# Nanobody design against a Cerasicoccus response regulator

The target was a response regulator from Cerasicoccus, or possibly one domain of that protein.

Target sequence: MSEIIVVDDDITMIRLVQLHLRRTKIKGHYFQNGAQCLHAATYLRPDLALLDYDLPDMKGTEIMAELRKLPGNENLPVLIFTARTSSELLPTIKGSGVSDVLTKPFSPTNLIRKIESLLPKE

Starting nanobody (VHH): EVQLVESGGGLVQPGGSLRLSCAASGYTFNPIVNGWYRQAPGKGREFVAAIDDGGSTYYADSVKGRFTISRDNSKNTVYLQMNSLRAEDTAVYYCAAIYVYGKPKFYWGQGTQVTVSS

The site took in the target's helical residues A35, L38, H39, T42 and Y43, a second helical stretch with E62 and E66, and loop residues including M58, L70 and P71. Residues are numbered sequentially along each chain, not by an antibody scheme. All structures and outcomes here were computed from a model of the interface, not measured.

Every edit was to the nanobody, and each variant was compared with its parent, the best design up to that point.

## CDR2 and the CDR3 loop

Y58G, in CDR2, ranked worse than the starting design. The tyrosine had rested against target H39 and Y43, and with glycine the model could not place the nanobody reliably. In this parent, the ring's contact with those target residues seemed to help position the binder.

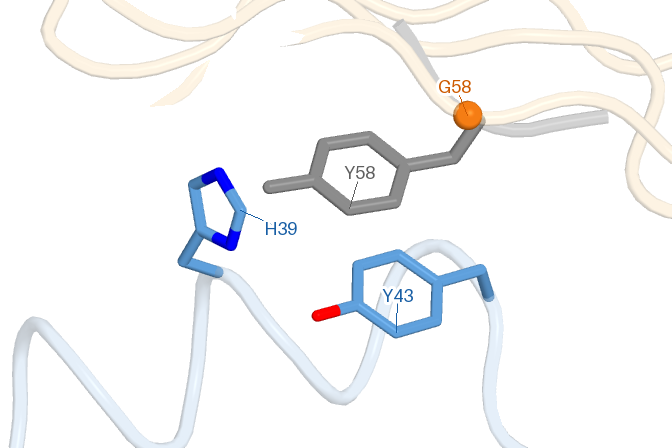
Y58G beside target H39 and Y43, with the old side chain in gray, the new one in orange and target residues in blue. Here and below, any dashes link polar atoms that lie close in one sampled model; the text follows the consensus of the predictions, so the two can differ.

Y58D was also expected to hurt, and again the binding mode was uncertain. A short, charged aspartate was probably a poor substitute for the broad aromatic surface that had met target H39 and Y43.

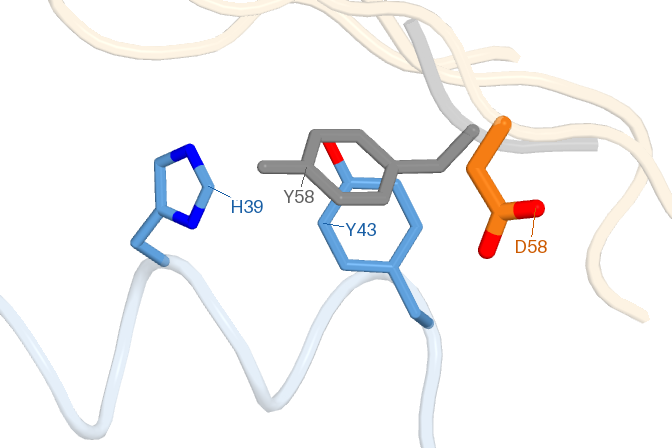
Y58D with target H39 and Y43.

T57S in CDR2, together with G102P in CDR3, was favored by the calculation. Neither position touched the target consistently before or after, although binder P104 gained a contact with target D57. Proline restricts the backbone and may have steadied CDR3, but the two edits were not tested separately. The variant became the parent.

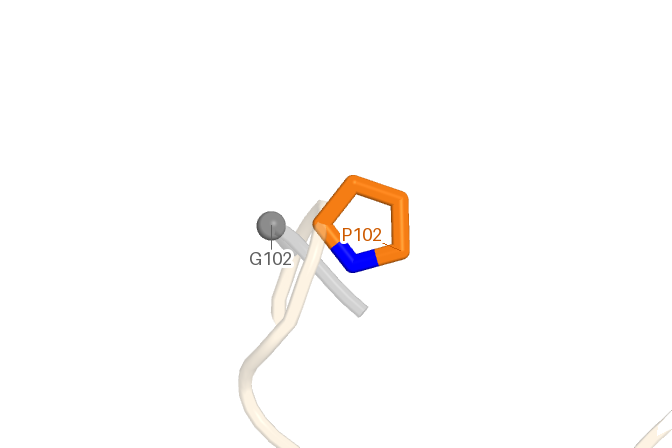
G102P, with no target residue near enough to be drawn.

## CDR3 along the target's helices

I98L, in CDR3, ranked better and was carried forward. Isoleucine had contacted target L38, and leucine kept that contact while also reaching H39. Leucine is equally hydrophobic but branches farther from the backbone, which presumably suited the shape of this patch.

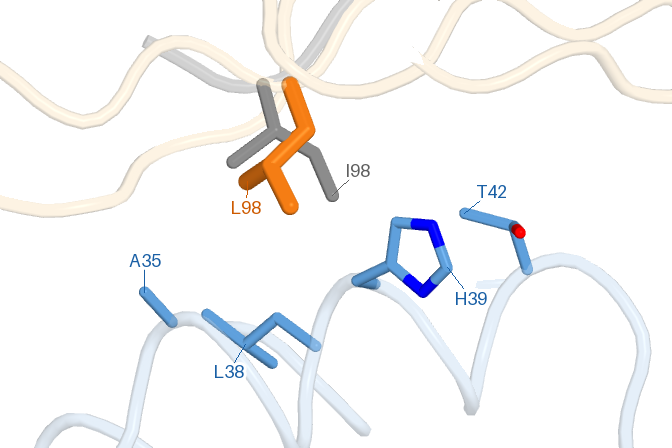
I98L among target A35, L38, H39 and T42.

K105R, farther along CDR3, left the ranking about the same and was not kept. Arginine lay against target E66 as lysine had, but its positive charge also came near that of target K69. It offered no evident advantage between these oppositely charged neighbors.

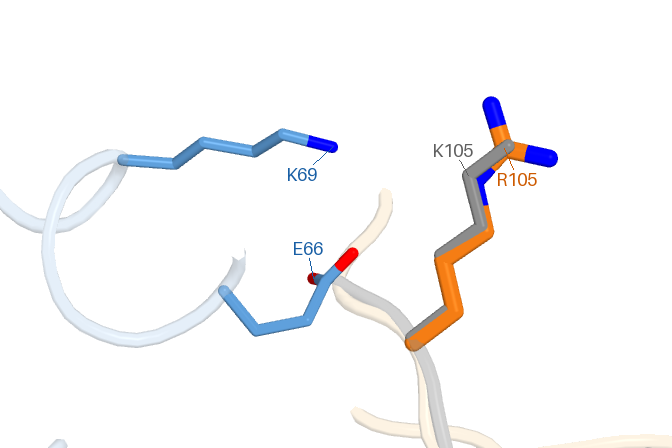
K105R with target E66 and K69.

L98A was expected to be a far weaker binder than its parent. Leucine had spanned target L38 and H39, whereas the alanine variant had no dependable placement. A lone methyl group was probably too small to cover that surface.

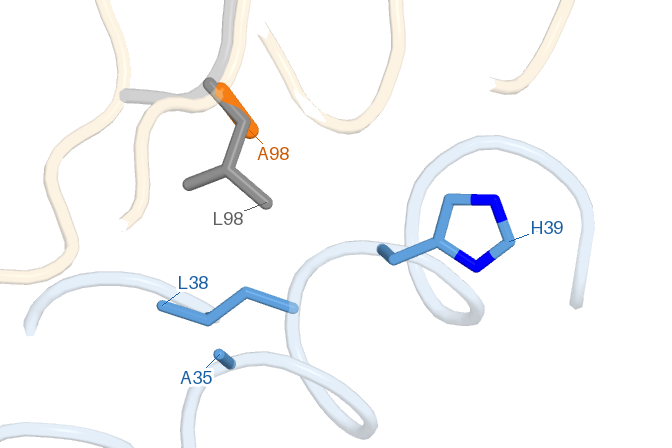
L98A with target A35, L38 and H39.

The calculation strongly disfavored D52S, in CDR2, combined with L98F. In the parent, D52 touched and hydrogen-bonded to target H39, while L98 met L38 and H39. The variant's position on the target was unresolved. Serine may have been too short for the hydrogen bond, or phenylalanine too bulky for leucine's space, but the pair could not show which mattered.

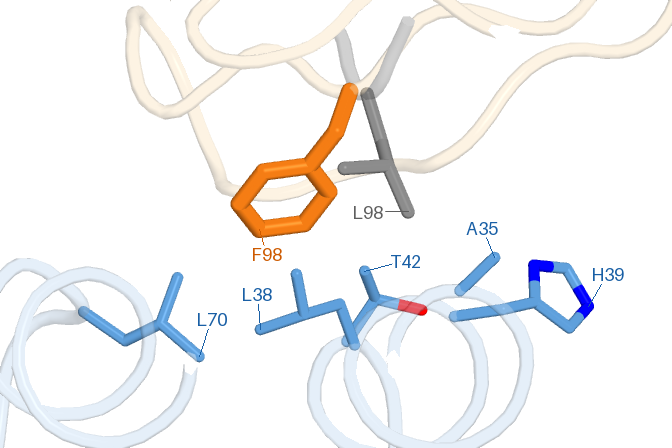
L98F among target A35, L38, H39, T42 and L70.

K105G ranked worse. Lysine had lain along target E66, and glycine only grazed it. Given the neutral result with arginine, a long, positively charged side chain seemed useful beside this glutamate, though glycine may also have loosened the loop.

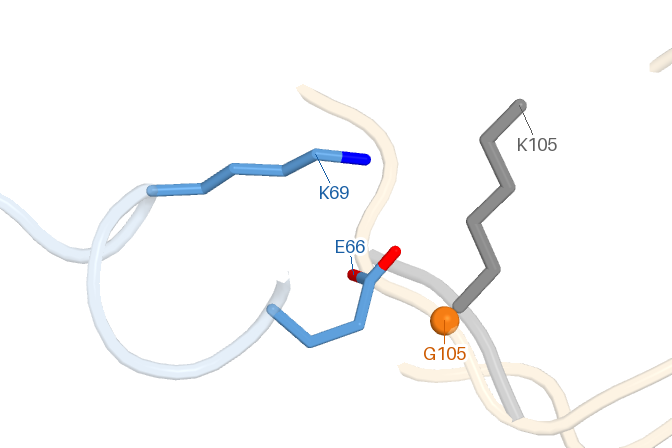
K105G with target E66 and K69.

## The patch around target H39

Y58G, now made in a parent carrying T57S, I98L and G102P, was expected to help. Here the tyrosine contacted only target Y43, which glycine hardly reached. The surrounding interface shifted: binder I32 gained contact with target H39, and binder A50 with target Y43. In the framework, Y37 lost its hydrogen bond to the backbone of target T42, and F47 lost contact with target T42 and Y43.

The same edit had ranked worse in the starting design, where the tyrosine also touched H39. One possible reading is that the ring became dispensable once binder L98 reached H39, and removing it let CDR1 and CDR2 settle differently. The contacts did not prove this. The variant became the parent.

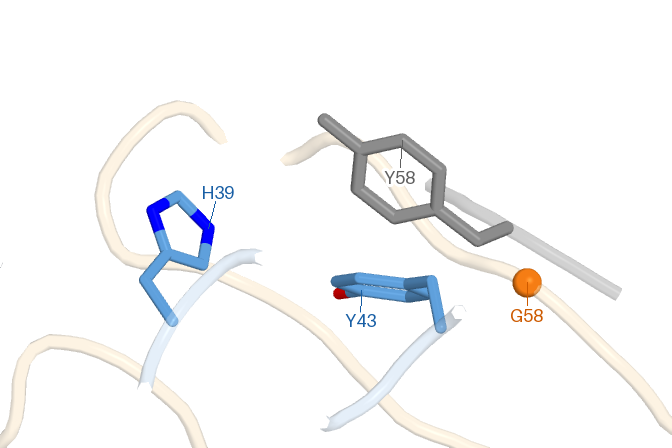
Y58G in the later parent, with target H39 and Y43.

With L98Q, the design ranked far worse and no trustworthy binding mode emerged. Glutamine is close to leucine in size, but offered a polar amide where leucine had covered target L38 and H39. Taken with the alanine result, this suggested that the position needed both bulk and hydrophobic character.

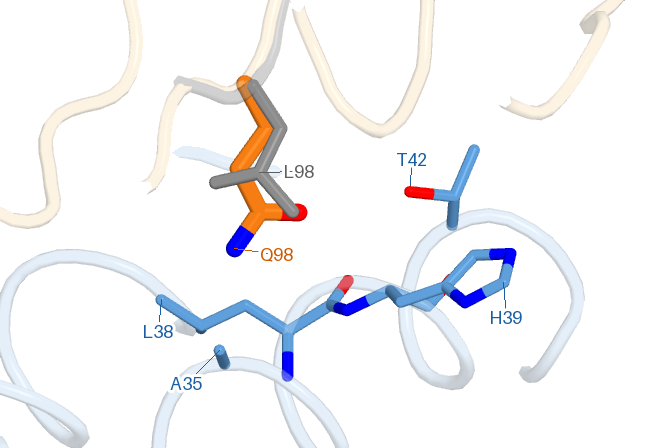
L98Q, laid onto the parent's pose, with target A35, L38, H39 and T42.

D52A was disfavored by the calculation. In this parent, aspartate touched target H39 without the earlier hydrogen bond. Alanine only brushed H39 and Y43, and binder V33 lost its contact with target T42. The aspartate's reach and polarity probably helped seat CDR2 against the histidine.

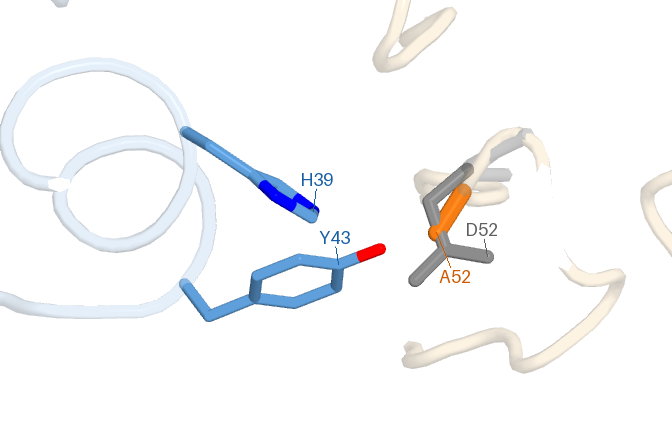
D52A with target H39 and Y43.

## Binder F106 and the surrounding loops

A50V in CDR2, paired with F106Y in CDR3, was expected to hurt badly. Valine kept alanine's contact with target Y43. Phenylalanine had lain against target L38 and L70, with its backbone hydrogen-bonded to E66. Tyrosine retained all of this, added contacts with T42 and E66, and hydrogen-bonded to the backbone of L38. These contacts did not explain the drop. Crowding by the valine or burial of the new hydroxyl may have been costly, but neither edit was isolated.

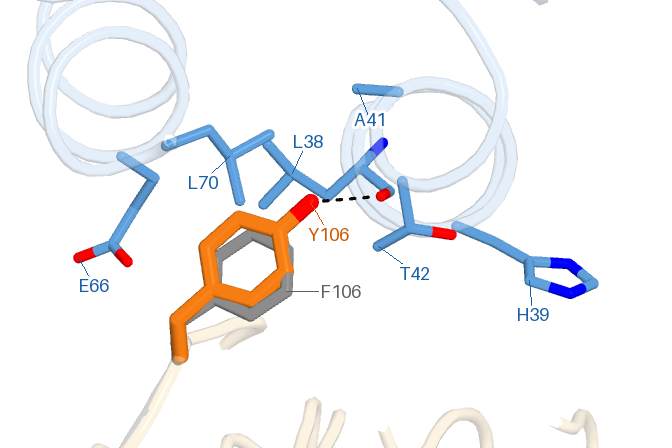
F106Y among target L38, H39, A41, T42, E66 and L70.

F106N ranked far below the parent, and the model could not settle on a placement. A small, polar asparagine was unlikely to replace the ring's hydrophobic contact with target L38 and L70.

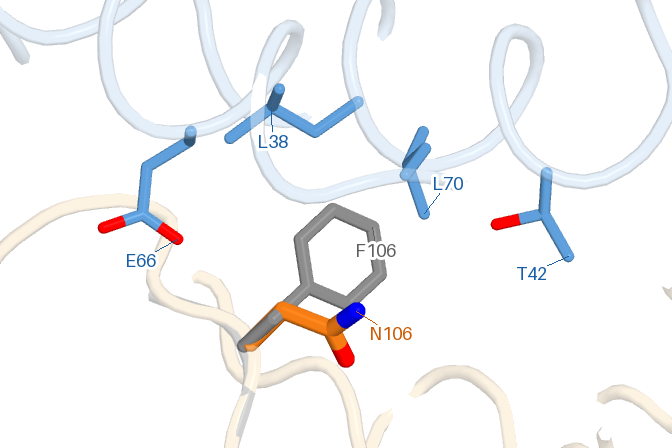
F106N, laid onto the parent's pose, with target L38, T42, E66 and L70.

D52L with the CDR3 edit V100R also gave a much weaker predicted binder, whose orientation was uncertain. D52 had contacted target H39, while V100 had only skimmed target A35. The pair removed a polar partner for the histidine and put a large positive side chain at the interface's edge, and either could have been responsible.

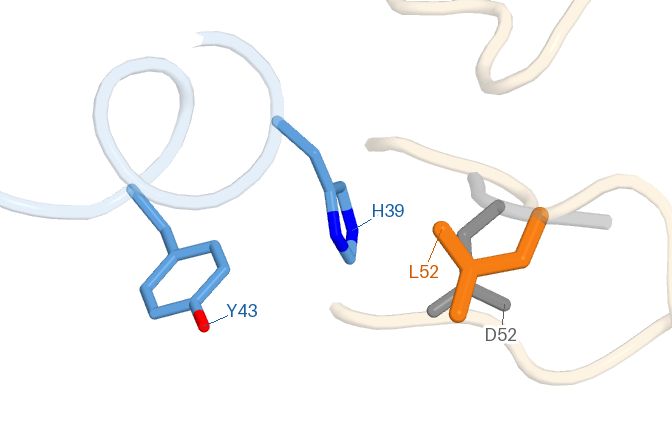
D52L with target H39 and Y43.

N34T in CDR1, together with V100Q, ranked better. Position 34 had no consistent target contact with either side chain, and glutamine grazed target A35 much as valine had. The contacts left the gain unexplained. Threonine may have supported the nanobody's own structure, or glutamine may have suited an exposed position. Both edits were carried forward.

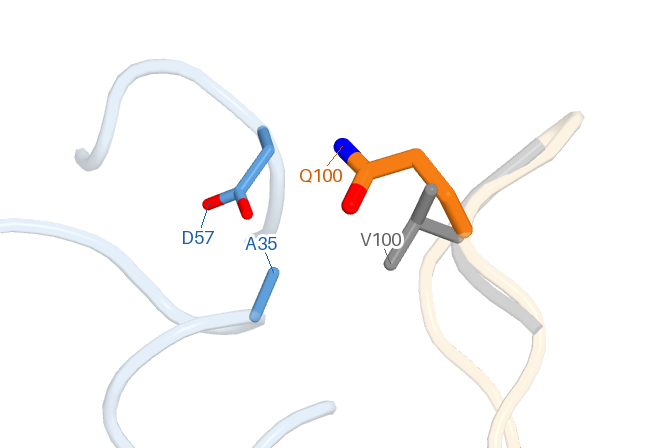
V100Q near target A35 and D57.

P104A combined with F106L, both in CDR3, was strongly disfavored. Proline had contacted target A35, D57 and M58, and phenylalanine had covered L38 and L70. Without them the complex could not be modelled with confidence. Lost loop rigidity and lost aromatic surface were both plausible causes.

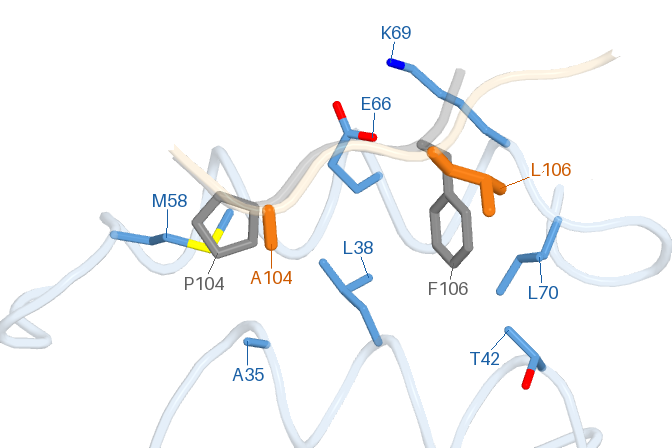
P104A and F106L among target A35, L38, T42, M58, E66, K69 and L70.

F106M was expected to be a far weaker binder. The backbone hydrogen bond to target E66 survived, but the side-chain contacts with L38 and L70 disappeared, and binder K105 lost its contact with E66. Hydrophobicity alone therefore seemed insufficient: flexible methionine apparently could not fill the space as phenylalanine's flat ring had.

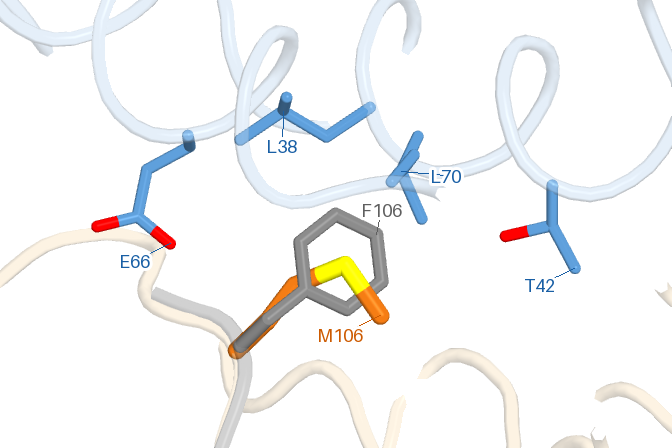
F106M with target L38, T42, E66 and L70.

## The resulting complex

The best design overall carried N34T, T57S, Y58G, I98L, V100Q and G102P. It ranked far better than the starting nanobody, and its interface was predicted with confidence.

Final sequence: EVQLVESGGGLVQPGGSLRLSCAASGYTFNPIVTGWYRQAPGKGREFVAAIDDGGSSGYADSVKGRFTISRDNSKNTVYLQMNSLRAEDTAVYYCAALYQYPKPKFYWGQGTQVTVSS

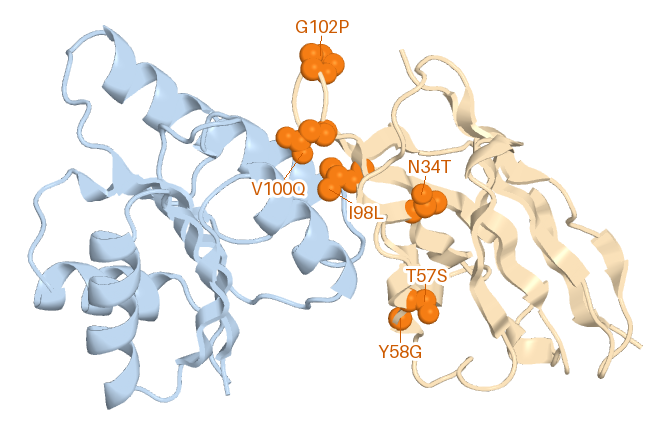
The whole final complex, with the target in pale blue, the binder in pale orange and side chains that differ from the start as orange spheres.

## What this target wants from a binder

The predictions favored well-fitted hydrophobic side chains from CDR3 over target L38, H39 and L70. Leucine was the preferred residue at binder position 98, ahead of isoleucine and far ahead of small alanine or polar glutamine. At 106, phenylalanine was favored over asparagine and methionine by a wide margin. The other replacements at these positions also ranked far worse, though only in paired edits.

Beside target H39, the calculation favored keeping binder D52, which hydrogen-bonded to it in the final model. Binder I32 and V33 also met that histidine, while V33, F47 and A50 contacted target Y43. Position 58 depended on context, with tyrosine preferred in the starting design and glycine after other edits had accumulated.

Near target E66, the predictions favored a long, basic side chain at binder 105, with lysine and arginine about equal and glycine worse. The final model also had a salt bridge from binder K103 to target E62, binder P104 against target A35, D57 and M58, and framework Y37, R45 and W108 around target P71. None of these binder residues was edited alone.

Overall, the predictions argued against shrinking the side chains at binder 52, 98, 105 and 106, making 98 or 106 polar, or assuming that added contacts would by themselves improve a design.